Side chains for a nanobody against HybF

A threonine on a strand of HybF sits at the middle of this site, its backbone hydrogen-bonded to the CDR3 loop of a nanobody. The target, HybF, is a hydrogenase nickel incorporation protein, here from an unclassified member of the Actinomycetota. None of these nanobodies has been made or assayed, so every structure and binding effect is a prediction.

Target sequence: MHEIGITQGIIDRAREAAVQNGAERITEVHIVITPVADFTEDALQMFFTMLTEDDDLFRGAVLHADHRPVAATCQECGDEFSVEAPGPTCPKCGSFNVRLDPEAPMVQLTDVIIDEG

Starting nanobody: QVQLVESGGGPVEAGGSLRLSCAASGRTSSIKAMAWFRQAPGKEREFLSVLYWRSGSTSIADSVKGRFTMSRDPAKITVYLQMNGLKPEDTAVYYCAAARKIIVGGGYTAKVFDDWGQGTQVTVSS

This is the structural model for those sequences.
Amino acid sequence: MHEIGITQGIIDRAREAAVQNGAERITEVHIVITPVADFTEDALQMFFTMLTEDDDLFRGAVLHADHRPVAATCQECGDEFSVEAPGPTCPKCGSFNVRLDPEAPMVQLTDVIIDEG
Amino acid sequence: QVQLVESGGGPVEAGGSLRLSCAASGRTSSIKAMAWFRQAPGKEREFLSVLYWRSGSTSIADSVKGRFTMSRDPAKITVYLQMNGLKPEDTAVYYCAAARKIIVGGGYTAKVFDDWGQGTQVTVSS
Repeated sequence: MHEIGITQGIIDRAREAAVQNGAERITEVHIVITPVADFTEDALQMFFTMLTEDDDLFRGAVLHADHRPVAATCQECGDEFSVEAPGPTCPKCGSFNVRLDPEAPMVQLTDVIIDEG
Repeated sequence: QVQLVESGGGPVEAGGSLRLSCAASGRTSSIKAMAWFRQAPGKEREFLSVLYWRSGSTSIADSVKGRFTMSRDPAKITVYLQMNGLKPEDTAVYYCAAARKIIVGGGYTAKVFDDWGQGTQVTVSS
């Protein structure tokens, strides 16, 4: 299950950033998820909880996901548009032959919140 | 809360320079990063530069790299944007922003910044 590895990678990057900034606690971890992902936010939430449950740095931490659209090109008519959900069809011609931006990530860590204010 | 006040905008000839300032007040100890954005009429806010407060390091958008430089005065909780080689397409309202969170990676959208100034107009004449 590659979701576990993706989630662990997010946790590792969040820890590195927080520690470099002198954090004693991480209270929130913020990610972007795109339609390129073939898994759900719920899966990431479940693995985040599991992988952090015995980690004092992340005790009580919440994972927040923002769903972001991805640029796409219709392979039939050449129209360019934004896709907000998996399984897109071209808004101009109705084709399902759509190419998502190959540079778009499935998930990306954007920010962490450390220590209460 | 944090209050941000920009200054230093105004008219300038193409090829000229300006230095913008943004002074922070209020609960400034919570600031983790400060940034400059701009917004031209009819366009979305565009990220220009971010400064990470603890390290003092900066990142700058490719569109203005080599012309704009961000810096700080740590004694005053003030950041600056030095703008050189100004072009008419740099005409915009320039905004200062602050984040109380640690920003990771290169996704510098307006959404990750918590506090905003009122903006200062920069107008570059041809």

Numbering runs sequentially along each chain and follows no antibody scheme. At the start, the binder's Ile102 and Val104 form backbone hydrogen bonds with the target's Val112 and Thr110, respectively. Binder Lys101 lies against target Asp111, binder Lys111 pairs with target Asp66, and Arg54 in CDR2 reaches target Asn21. Every swap below is in the binder's CDR3, and each mutant is built on and compared with the parent sequence, meaning the best design so far.

Q: The side chain of binder Val104 rests on the target's Leu109. Would Val104Ser be expected to help or hurt the interaction?

A: Hurt, by the prediction, so valine stays. The mutant cannot be placed reliably on the target, which leaves its contacts unknown. A small polar serine is probably a poor partner for a greasy leucine.

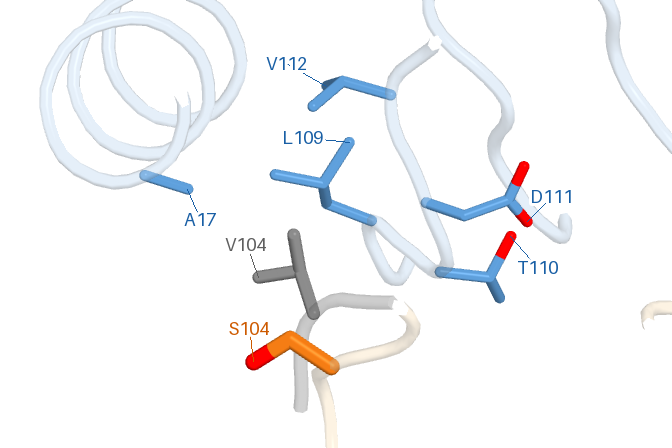
Val104Ser laid onto the parent's pose near target Leu109, Thr110 and Val112, with the old side chain gray, the new one orange and the target's residues blue. In every panel, a dashed line is a polar contact in that particular model; the description keeps to bonds found in a majority of the models.

Q: Neither Gly107 nor Ala110 of the binder has a steady contact with the target. Do Gly107Leu and Ala110Pro together leave it bound more firmly in the model?

A: Yes, more firmly, and both swaps enter the parent sequence. Leu107 settles against the target's Gln108 and Thr110, while Pro110 makes no lasting contact. Leucine may cover more surface and proline may stiffen the loop, but this mutant cannot divide the credit between them.

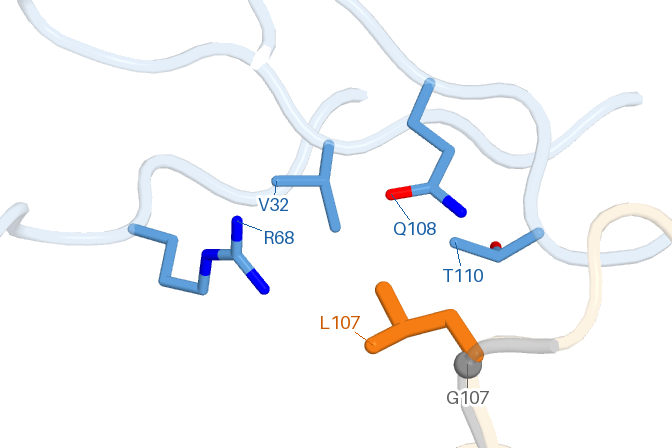
Gly107Leu with target Val32, Arg68, Gln108 and Thr110.

Q: The binder's Val112 only grazes the target's Asp111. Could Val112Met boost the predicted affinity?

A: Yes, it likely does, and it is carried forward. Met112 lies against target Thr110, and binder Val104 gains contact with target Thr110 and Asp111. The longer, flexible side chain seems to reach a surface that valine cannot, perhaps helping the loop sit closer to the strand.

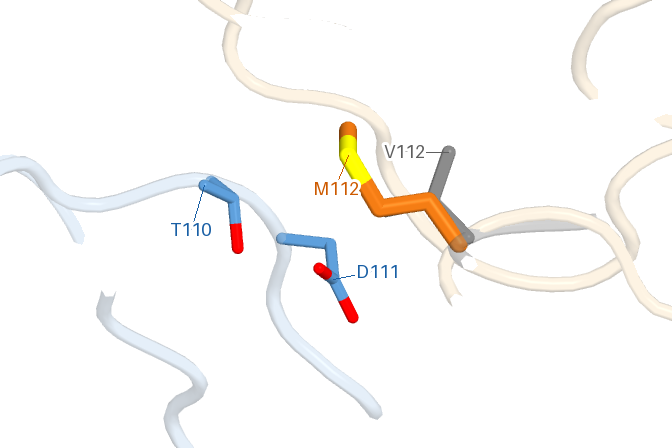
Val112Met beside target Thr110 and Asp111.

Q: Binder Thr109 leans on the target's Arg68. Will the modelled target be bound less tightly after Thr109Asn?

A: Yes, far less tightly in the prediction, and the swap is dropped. Asn109 has no steady contact with the target. Asparagine differs from threonine in shape and hydrogen bonding and might disturb the loop, though the contacts do not establish a cause.

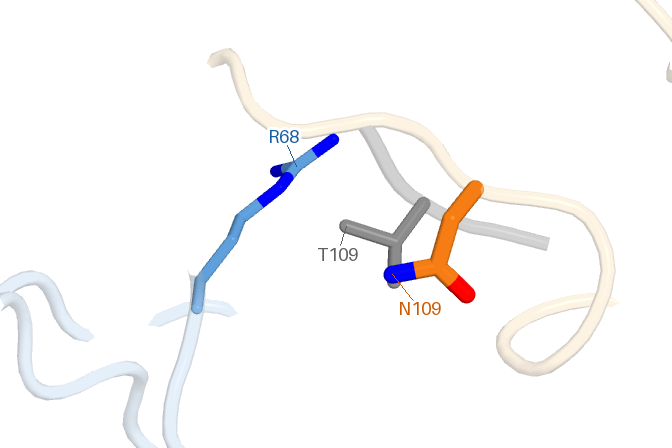
Thr109Asn near target Arg68.

Q: With that same threonine against target Arg68 replaced by alanine, does Thr109Ala still hold onto the target as well as before?

A: Yes, about as well in the model, and the parent sequence is unchanged. Ala109 also leaves Arg68. Elsewhere, binder Lys32 in CDR1 gains target Ile114 and binder Met112 gains target Asp111, while binder Lys101 loses its salt bridge to Asp111 and binder Val104 loses side-chain contact with Thr110 and Asp111. Since alanine gives up Arg68 at no clear cost, that loss alone cannot explain the asparagine result.

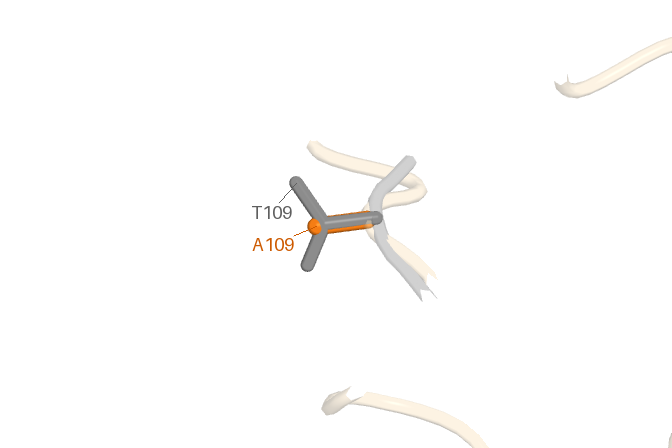
Thr109Ala, with the old binder laid onto the new pose and no target residue near enough to be drawn.

Q: Binder Ile102 sits between Ala17 and Asn21 on the target's helix and Ile114 on its strand. Would Ile102Phe be predicted to help or hurt?

A: Hurt, and badly, so isoleucine remains. No trustworthy pose emerges. Phenylalanine is also hydrophobic, but its broad, rigid ring may not fit between helix and strand while the backbone stays bonded to target Val112.

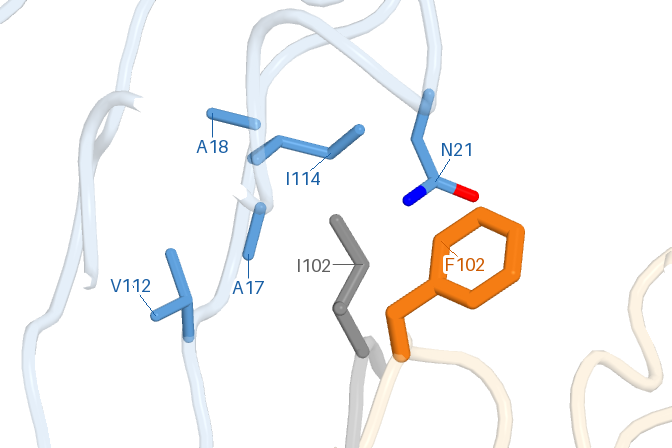
Ile102Phe laid onto the parent's pose among target Ala17, Ala18, Asn21, Val112 and Ile114.

Q: Binder Val104 now touches the target's Leu109, Thr110 and Asp111. Is Val104Ile expected to leave the target bound more firmly than the parent sequence does?

A: Yes, it is predicted to bind more firmly, and it becomes the new parent. Ile104 keeps Leu109, Thr110 and the backbone hydrogen bond, though not Asp111. Binder Lys32 picks up target Ile114, and binder Met112 picks up target Asp111. Isoleucine retains valine's strand-friendly branching and adds a carbon, which plausibly fills this hydrophobic spot better.

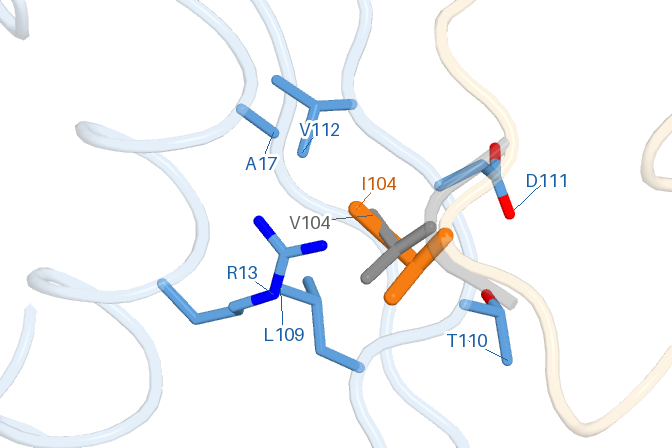
Val104Ile with target Arg13, Ala17, Leu109, Thr110, Asp111 and Val112.

Q: In this parent, the side chain of binder Ile102 touches target Val112 as well as Ala17, Asn21 and Ile114. Could Ile102Phe boost the predicted affinity in this setting?

A: No, it is predicted to reduce binding sharply, and it is discarded again. The pose is once more too uncertain to read. The same result in a second parent suggests that the ring itself is the trouble.

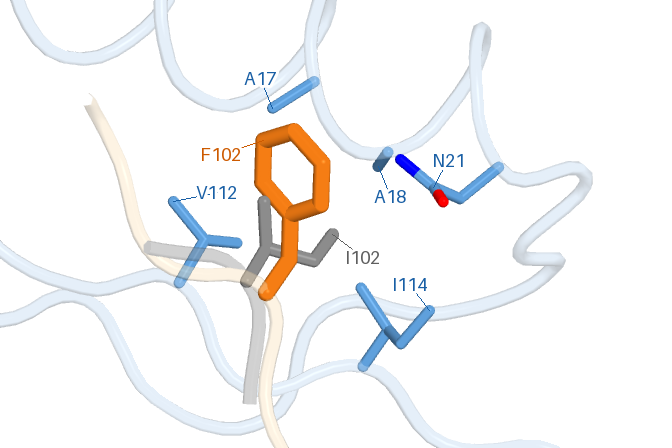
Ile102Phe with target Ala17, Ala18, Asn21, Val112 and Ile114.

Q: Binder Gly106 just brushes the target's Gln108. Is the target predicted to be bound less tightly after Gly106Lys?

A: Yes, modelled binding is much weaker, and glycine is kept. Lys106 finds no steady partner. Binder Ile104 gains target Ala17 but loses side-chain contact with Thr110, binder Ile102 loses its packing against target Val112, and binder Lys32 leaves target Ile114. Glycine may allow a backbone bend that lysine resists, so that changing it shifts the whole loop.

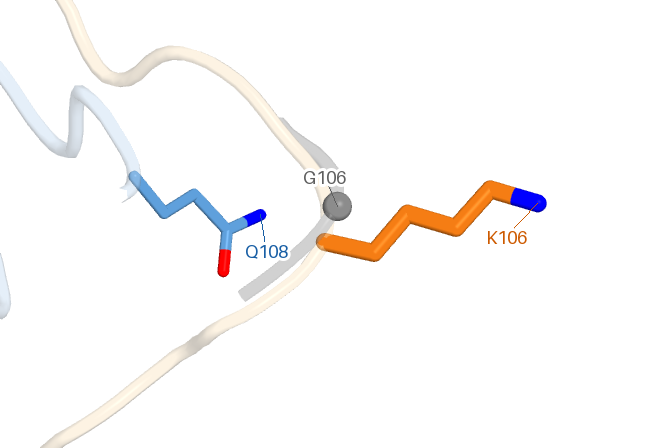
Gly106Lys near target Gln108.

Q: Binder Ile102 still occupies its niche among target Ala17, Asn21, Val112 and Ile114. Does the Ile102Trp mutant hold on as well as before?

A: No, it is expected to hold on far less well, and it is set aside. The model offers no dependable placement. Tryptophan is bulkier than phenylalanine, which fits the idea that this niche has too little room for an aromatic ring.

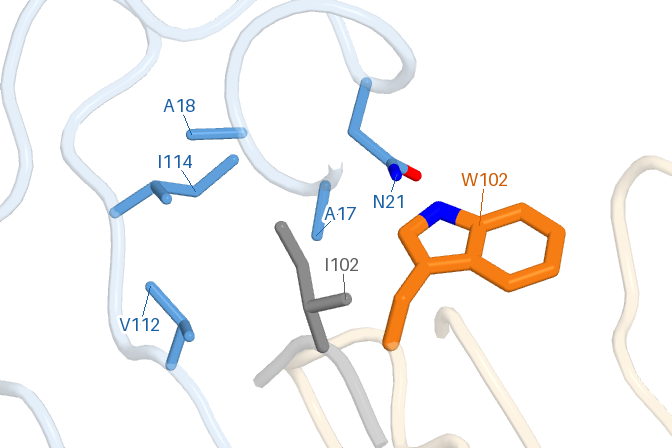
Ile102Trp laid onto the parent's pose among target Ala17, Ala18, Asn21, Val112 and Ile114.

Q: Binder Ile104 rests against the target's Leu109 and Thr110. Would Ile104Gly help or hurt?

A: Hurt, with a large predicted loss, so the parent stands. The binder has no convincing pose. Glycine could in principle still make the backbone hydrogen bond, but it removes the hydrophobic side chain and probably loosens this stretch of the loop.

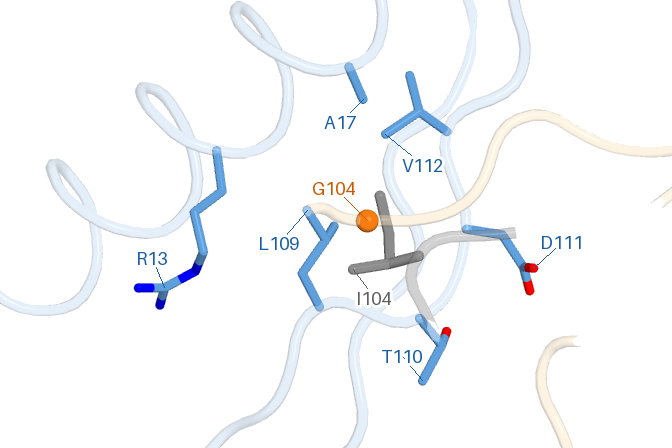
Ile104Gly with target Arg13, Ala17, Leu109, Thr110 and Val112.

Q: Binder Lys111 forms a salt bridge with the target's Asp66. Is Lys111Glu expected to leave the target bound more firmly?

A: No, less firmly in the model, and lysine is retained. Glu111 has no steady target contact. Binder Lys32 also loses target Ile114, although binder Ile104 gains target Val112. The likely cause is that the swap replaces an attraction with two negative charges that avoid each other.

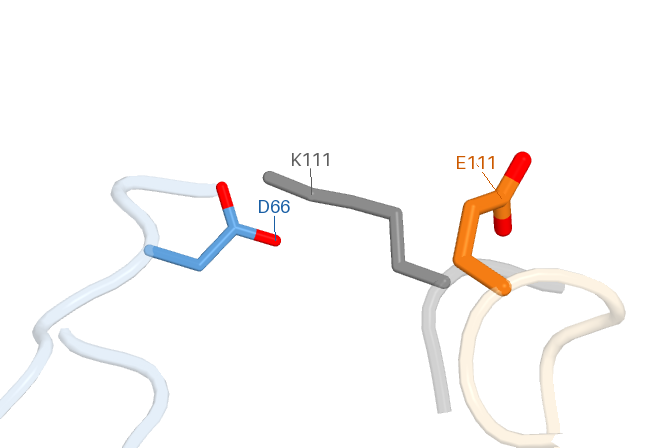
Lys111Glu near target Asp66.

Q: Returning to binder Ile104 and its seat on target Leu109 and Thr110, could Ile104Ser boost the modelled affinity?

A: No, the computed binding falls steeply, and isoleucine stays. The pose cannot be trusted. Taken with the earlier serine and glycine mutants, this suggests that the position needs hydrophobic bulk, with isoleucine preferred over valine.

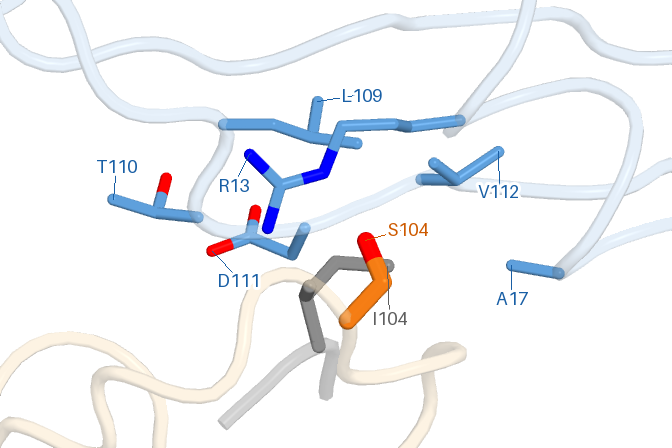
Ile104Ser with target Arg13, Ala17, Leu109, Thr110 and Val112.

Q: Binder Lys101 lies along the target's Asp111 and Ile113 and forms a salt bridge with the aspartate. In the model, will the target be bound less tightly after Lys101Arg?

A: No, it is predicted to be bound far more tightly, and arginine joins the parent sequence. Arg101 has the same partners and the same salt bridge, so the contacts alone do not explain the gain. Its flat guanidinium group may grip the carboxylate with better geometry and cover the strand more fully.

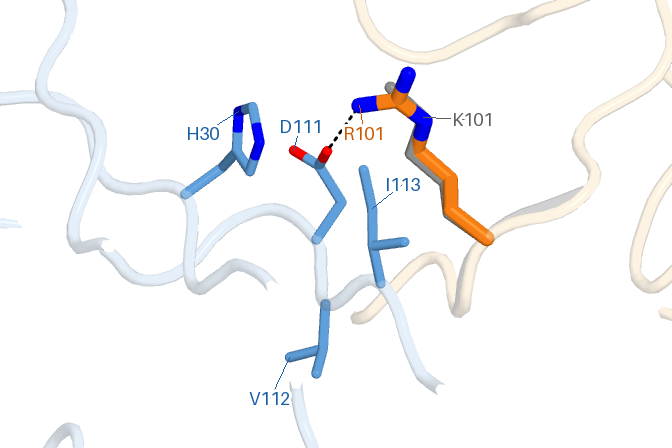
Lys101Arg with target His30, Asp111, Val112 and Ile113.

Q: Binder Leu107 now nestles against the target's Val32, Arg68 and Thr110. Does Leu107Gly, which restores the starting residue, hold on as well as before?

A: No, it holds on less well in the prediction, so leucine stays. Gly107 only skims Arg68, and binder Met112 loses target Asp111. New backbone hydrogen bonds, from binder Gly105 to target Thr110 and from binder Gly106 to target Arg68, apparently do not make up for the lost packing. This isolates a contribution from Leu107, while that of Pro110 remains unknown.

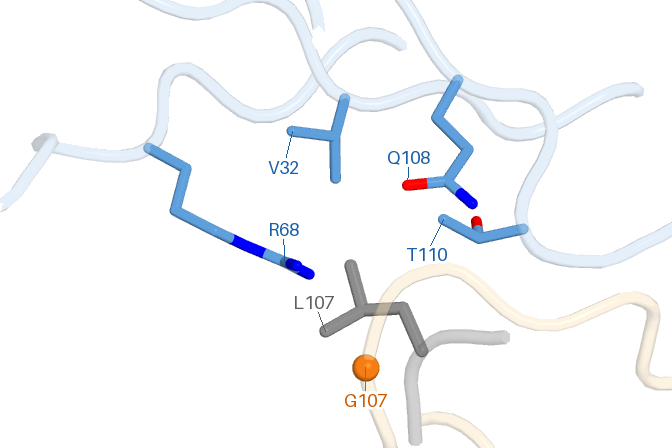
Leu107Gly with target Val32, Arg68, Gln108 and Thr110.

The best design overall carries Lys101Arg, Val104Ile, Gly107Leu, Ala110Pro and Val112Met. It is predicted to bind far better than the starting nanobody, and its interface is modelled with confidence.

Final nanobody: QVQLVESGGGPVEAGGSLRLSCAASGRTSSIKAMAWFRQAPGKEREFLSVLYWRSGSTSIADSVKGRFTMSRDPAKITVYLQMNGLKPEDTAVYYCAAARRIIIGGLYTPKMFDDWGQGTQVTVSS

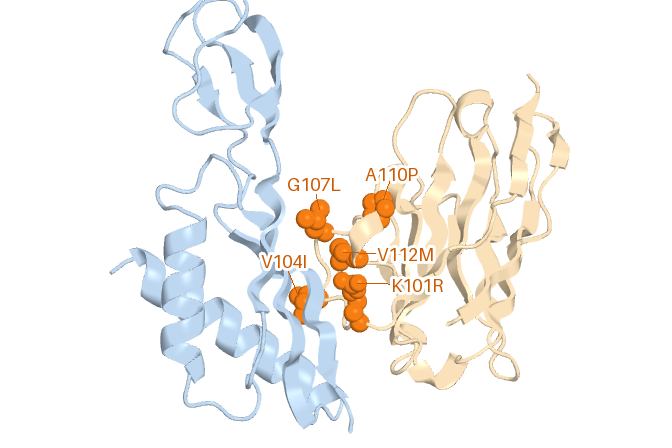
The whole final complex, with the target pale blue, the binder pale orange and the side chains that differ from the start as orange spheres.

The predictions favor a CDR3 that pairs its backbone with the target's strand at Thr110 and Val112 and sets aliphatic side chains around it. Binder position 102 suits isoleucine, fitted between the target's helix and Ile114, and position 104 suits isoleucine against target Leu109, Thr110 and Val112. Binder Leu107 covers target Val32, Arg68 and Thr110, and binder Met112 reaches target Thr110 and Asp111.

Around this core, the predictions favor positive charges facing the target's acids: arginine at binder position 101 for Asp111, and lysine at 111 for Asp66. Binder Lys32 also pairs with target Glu116 in the final model, though no swap probes it. The predictions disfavor aromatic rings at binder position 102, serine or glycine at 104, lysine in place of Gly106, glycine at 107, asparagine at 109 and a negative charge at 111.